Design review of a minibinder against a Streptomyces SH3 domain-containing protein

The target was an SH3 domain-containing protein from Streptomyces.

Target sequence: MPTAAVAAPACTHPSHTNNSSSYGYVLVDALARRSGPSTSCDAYGYANRNAKVYFHCYVVGESIDGEPNWIWGRIEGTQQEGWFSMKYLNNRGVFTNHC

Starting binder sequence: SRREFRRAVRQIRSLLRRGYSDKDIRNFIAQQRAQYGVSSRELVRAARRLRRAGYGKNGKPSAGRAAAQ

Here is the predicted structure of the unmutated complex.
Amino acid sequence: MPTAAVAAPACTHPSHTNNSSSYGYVLVDALARRSGPSTSCDAYGYANRNAKVYFHCYVVGESIDGEPNWIWGRIEGTQQEGWFSMKYLNNRGVFTNHC
Amino acid sequence: SRREFRRAVRQIRSLLRRGYSDKDIRNFIAQQRAQYGVSSRELVRAARRLRRAGYGKNGKPSAGRAAAQ
Repeated sequence: MPTAAVAAPACTHPSHTNNSSSYGYVLVDALARRSGPSTSCDAYGYANRNAKVYFHCYVVGESIDGEPNWIWGRIEGTQQEGWFSMKYLNNRGVFTNHC
Repeated sequence: SRREFRRAVRQIRSLLRRGYSDKDIRNFIAQQRAQYGVSSRELVRAARRLRRAGYGKNGKPSAGRAAAQ
């Protein structure tokens, strides 16, 4: 049985609040909007490159290439909320508060 | 449309390079069909071709690295 891979952390569903203190733009061609702050969580959908995401609050979740922060956010112009890794978002404004 | 197909293929390439799982890729393809009407069959074939070209397989060790969003 191969054991070389380390599994992603189990999916959790942290509480979240809407602090609306900052926003960012998606820096990659597709960024998953997930049900929790781990790749083990199912994706609700994907944000396109340059989509604007309003940051409501953050938690520490699965580290993605050294970036542990995940945003609970909403894609501008939609009601699509979810968890996004900060690895592939920039930040404009004062970075949002912890959930 | 052909524009939406080309965009979706570019997105699959990016997801594969960032180590997304086969499950995530299938989920993405289903959502492209639902949202944009892009053929799932054609996107599955494109994903297969991209994997044969080396996207998403060489040296990808763990789920943590596969977690590139």

All structures and outcomes described here were computed predictions, and none was measured experimentally.

1. The swap Q69E changed the binder's last residue, which had no stable contact with the target. The variant's predicted grip was about as tight as that of the starting design, which remained the reference, the design to build on and beat. E69 found no lasting partner either, probably leaving its charge with little to act on.

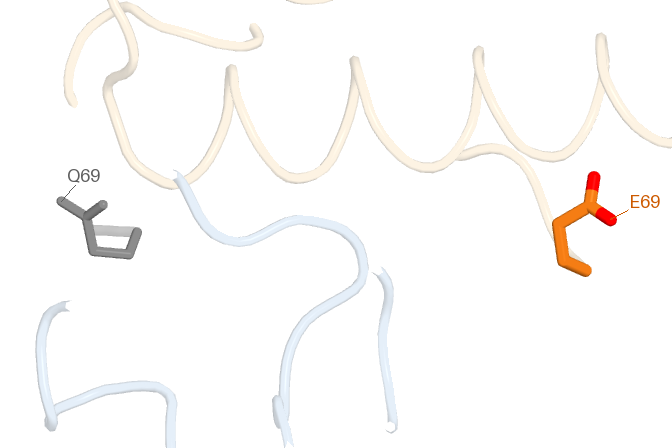
Q69E is shown with the old side chain in gray and the new in orange, with no target residue (blue in other close-ups) near enough to draw. The close-ups each come from a single predicted structure, whose polar contacts are dashed; the text counts only contacts that most of the models share.

2. D24H replaced a helix 2 aspartate that formed a salt bridge with target R34 and hydrogen-bonded through its backbone to target Y46. The binder carrying it was predicted to underperform the reference by a wide margin. It could not be placed reliably on the target, perhaps because histidine was bulkier and lacked the negative charge.

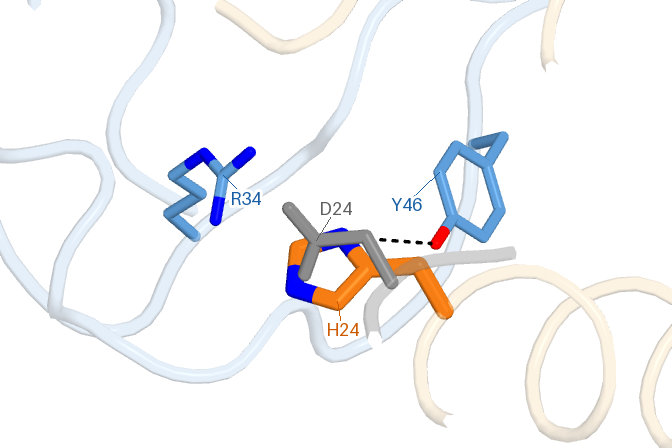
D24H is shown with target R34 and Y46.

3. Q69L put leucine at the binder's C-terminus, where glutamine had no regular partner. It yielded a binder predicted to be roughly equivalent to the reference and was not kept. The binder shifted on the target, but L69 stayed unengaged, apparently gaining nothing from being hydrophobic.

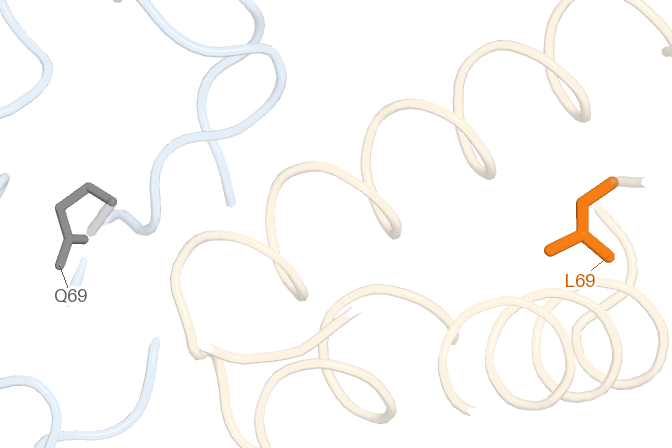
Q69L is shown with no target residue close enough to draw.

4. Q35L replaced a helix 2 glutamine that grazed target Q80. The variant's modelled grip was far looser than before, and no dependable binding position emerged. So faint a contact hardly explained the loss, although it suggested a preference for a polar side chain here.

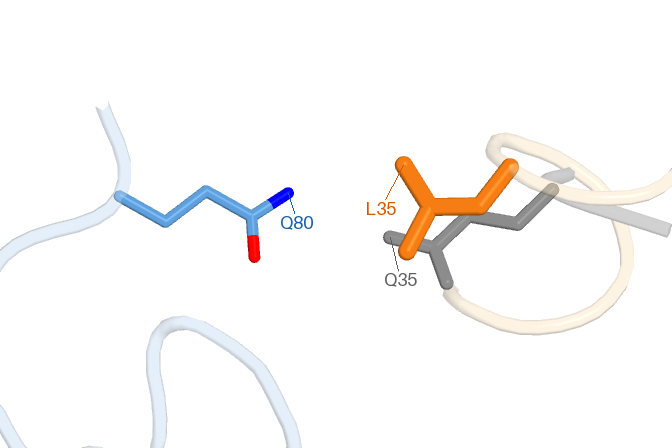
Q35L is shown beside target Q80.

5. D24Q put a neutral amide in place of the aspartate that engaged target R34 and Y46. This binder fell far below the reference in predicted binding, and its placement was uncertain. Polarity alone seemed insufficient, since glutamine, like histidine, gave up both the charge and the compactness of aspartate.

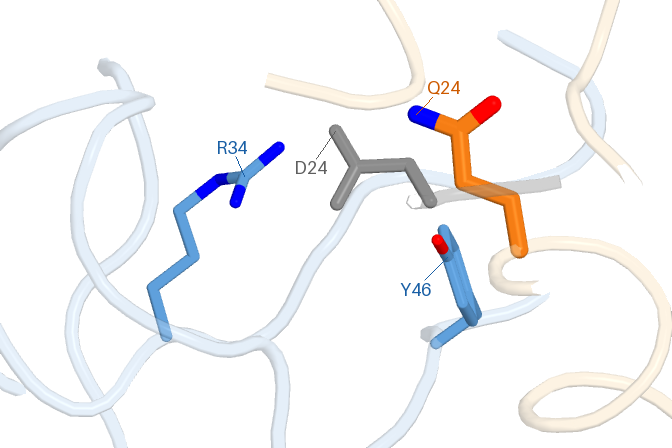
D24Q is shown with target R34 and Y46.

6. N27V changed a helix 2 asparagine that brushed target A43. It yielded a tighter predicted binder, which became the reference. V27 lay lightly along target A43, Y44, G45 and Y46, where a small nonpolar side chain plausibly suited the strand surface. The binder also shifted, losing the packing of its R10 against target D29 and its R18 against target Y88.

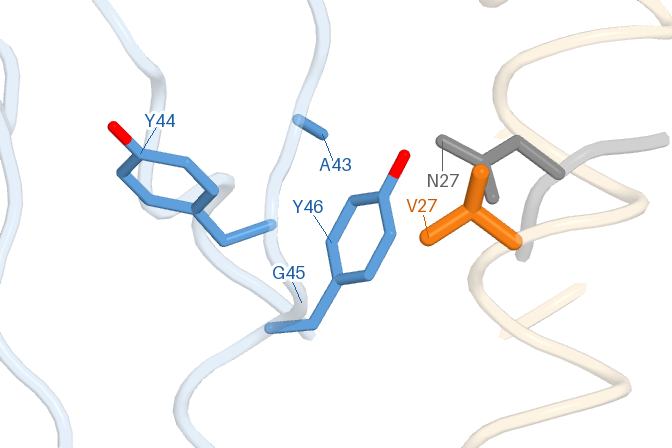
N27V is shown with target A43, Y44, G45 and Y46.

7. D24Y replaced an aspartate that, in the new reference, kept only its backbone hydrogen bond to target Y46. The variant's computed grip was much looser, and no convincing complex formed. With the salt bridge already absent, its loss could not be the whole explanation. Aspartate's small size or general attraction to target R34 may have mattered.

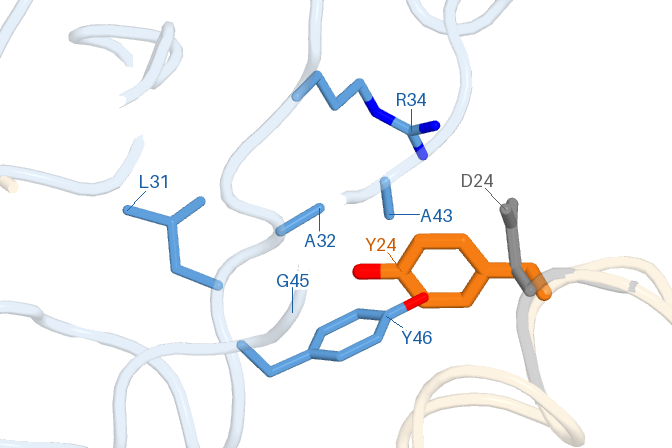
D24Y is overlaid on the reference pose with target L31, A32, R34, A43, G45 and Y46.

8. V27I, Q35E, A66R and Q69M came together. In the reference, V27 skimmed target A43 through Y46, Q35 grazed target Q80, A66 had no stable partner, and Q69 now rested against target Y88. The binder carrying these swaps greatly underperformed the reference in the predictions and had no reliable placement. Isoleucine may have crowded the strand, or the C-terminal changes may have disturbed the Y88 contact, but no swap was isolated.

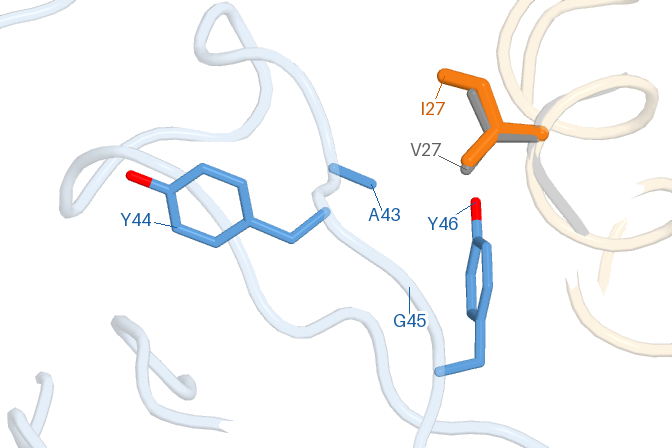
V27I is overlaid on the reference pose with target A43, Y44, G45 and Y46.

9. E4D shortened a helix 1 glutamate that made no lasting target contact. It yielded about the same expected affinity, and the reference stood. D4 likewise stayed off the target and preserved the charge, which probably explained the tolerance.

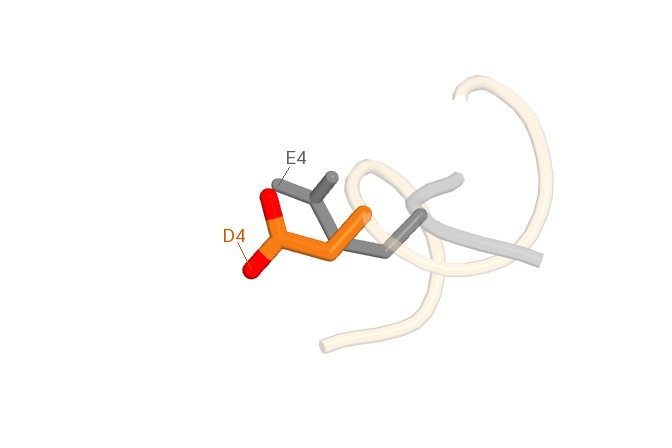
E4D is shown with no target residue within drawing range.

10. R10K, Y20I, D24Y and Q69V were combined. Binder R10 had brushed target D29, Y20 and D24 had engaged target Y46, and Q69 had leaned on target Y88. The variant's predicted grip was far looser than before, with its position unresolved. D24Y had caused a large loss alone and could have sufficed here, leaving the other swaps unjudged.

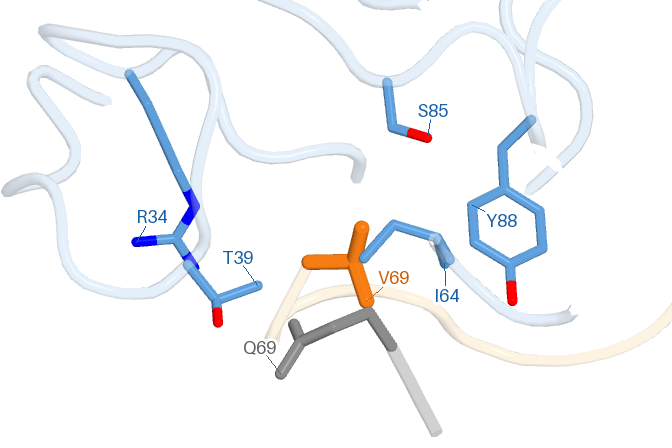
Q69V is shown with target R34, T39, I64, S85 and Y88.

11. L15E replaced a helix 1 leucine that nestled against target A30 and Y46. The binder carrying it was predicted to bind far more weakly than the reference. No trustworthy arrangement was found, probably because a carboxylate was costly to strip of water against a methyl group and an aromatic ring.

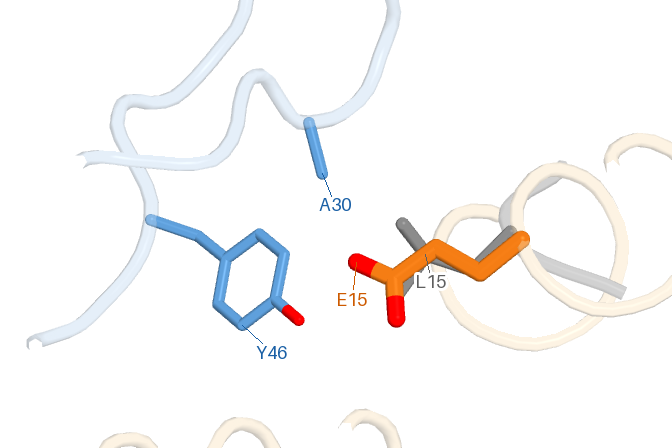
L15E is overlaid on the reference pose with target A30 and Y46.

12. E4D, A34R, Q35E and E42A were made together. Of the old binder residues, only Q35 had even a light steady contact, with target Q80. The set yielded a tighter modelled binder, and all four swaps entered the reference. E35 hydrogen-bonded to target Q80 and binder R34 just reached target Y44, while binder D4 and A42 stayed unengaged. A carboxylate accepting a hydrogen bond from the Q80 amide was a plausible contribution, but the gain belonged to the set.

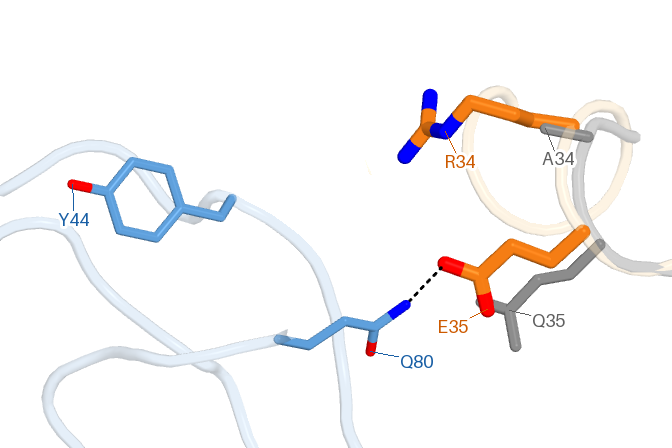
Q35E and A34R are shown with target Y44 and Q80.

13. F28L replaced a helix 2 phenylalanine that lay against target Y46. The variant's predicted grip was tighter than before, and it became the reference. L28 kept that contact, and binder V27 now packed against target Y46 too. The smaller leucine may have let the helix settle more closely around the ring.

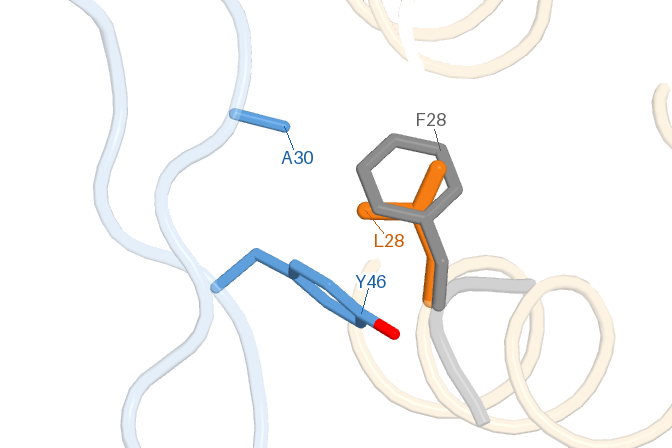
F28L is shown with target A30 and Y46.

14. R10M, R18Q, E35V and R65W were combined. Binder R18 had packed against target V28 and hydrogen-bonded to the backbone of target A30, E35 had bonded to target Q80, R10 had grazed target D29, and R65 had been unengaged. This binder underperformed the reference in predicted binding. It shifted, and its L15 lost its packing against target A30. Q18 only brushed target Y88, M10 still grazed target D29, and V35 and W65 had no stable partners. The lost hydrogen bonds probably contributed, though their effects could not be separated.

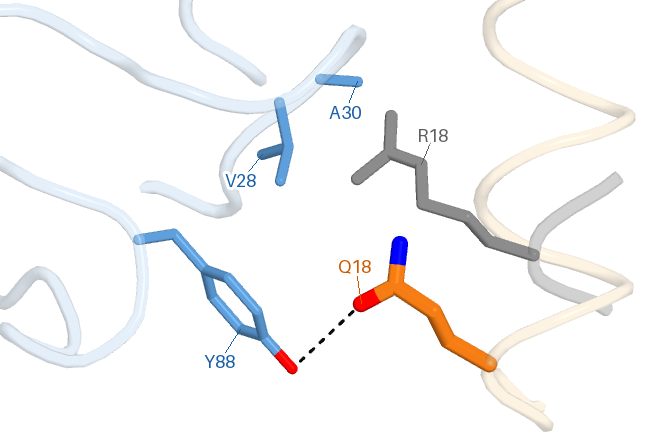
R18Q is shown with target V28, A30 and Y88.

15. A66Y enlarged a helix 4 alanine with no persistent target contact. It yielded a binder computed to be on a par with the reference and was not carried forward. Y66 gained no steady partner, suggesting room for a ring but little to hold it.

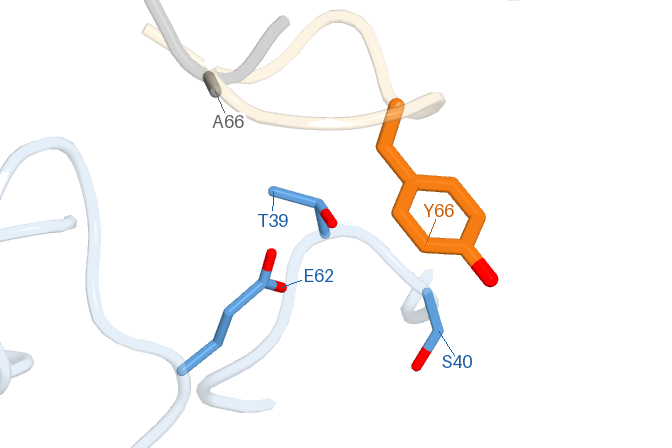
A66Y is shown with target T39, S40 and E62.

16. R17E, R26V, V44I and G64R changed one residue in each binder helix, none in steady contact with the target. The variant's expected grip was far looser, and its docking was uncertain. Direct contacts did not explain this; altered helix packing or charge distribution was possible.

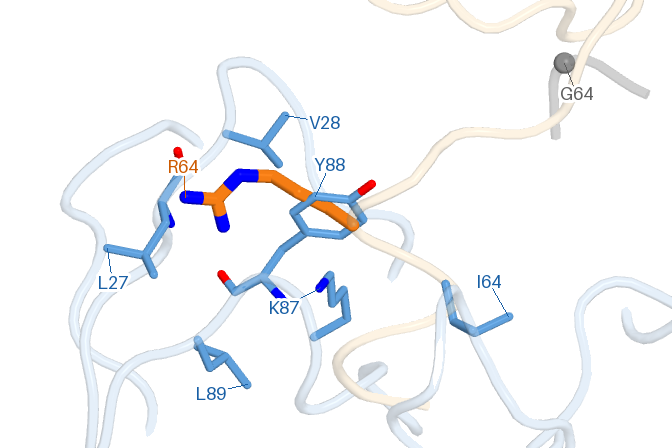
G64R is overlaid on the reference pose with target L27, V28, I64, K87, Y88 and L89.

17. R7Y, R10A, E35F and Y36R came together. Binder R7 and R10 had lightly touched target N48 and D29, respectively, while E35 had hydrogen-bonded to target Q80 and Y36 to target N48. The binder carrying them fell far short of the reference in predicted binding and could not be positioned with confidence. Replacing both hydrogen-bonding residues was a likely cause, although no single swap could be blamed.

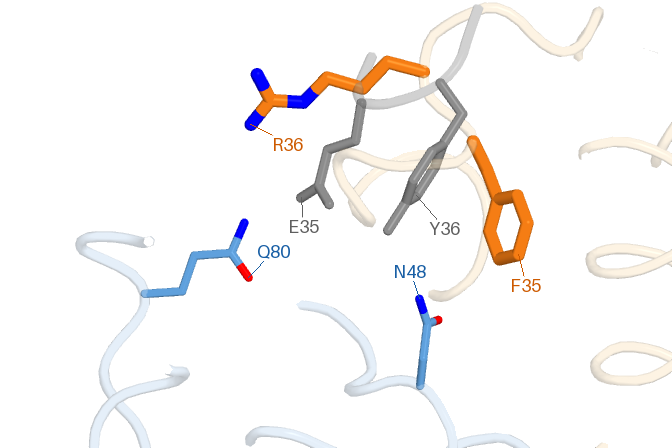
Y36R and E35F are overlaid on the reference pose with target N48 and Q80.

The best design was variant 13, carrying E4D, N27V, F28L, A34R, Q35E and E42A. It was predicted to bind far better than the starting design, with a confidently modelled interface.

Final binder sequence: SRRDFRRAVRQIRSLLRRGYSDKDIRVLIAQQRREYGVSSRALVRAARRLRRAGYGKNGKPSAGRAAAQ

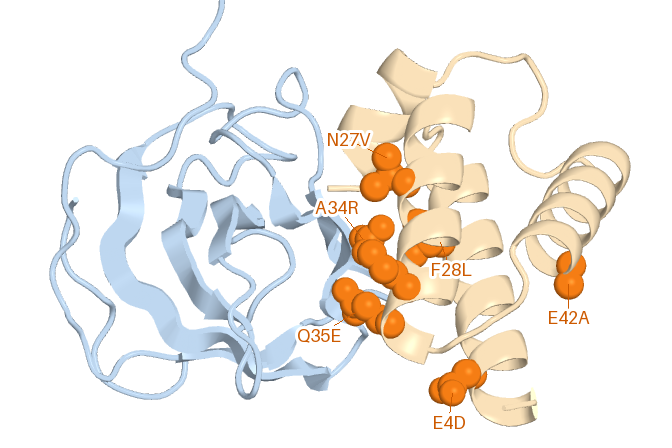
The final complex is shown with the target in pale blue, the binder in pale orange and the side chains that differ from the start as orange spheres.

The predictions favored a binder that surrounded target Y46 with largely nonpolar side chains: L15, which also met target A30, along with Y20, V27 and L28. Fit appeared to matter more than bulk, with valine preferred to asparagine at binder position 27 and leucine to phenylalanine at 28. Aspartate, whose backbone bonded to target Y46, was favored over every replacement tried at 24.

Around that patch, the favored design offered polar partners. Its Q11 hydrogen-bonded to target N48, and its Q11, R18 and Q31 bonded to the target backbone at D29, A30 and Y46, respectively. Binder K23 formed a salt bridge with target D42, while E35 and Y36 bonded to target Q80 and N48. None of these binder residues was tested in isolation.

The predictions argued against a negative charge at binder position 15, larger uncharged residues at 24 and hydrophobic residues at 35, and less directly against replacing R18 or Y36. Single swaps at 4, 66 and 69 made little difference, but changing several residues away from the interface at once could still greatly weaken predicted binding.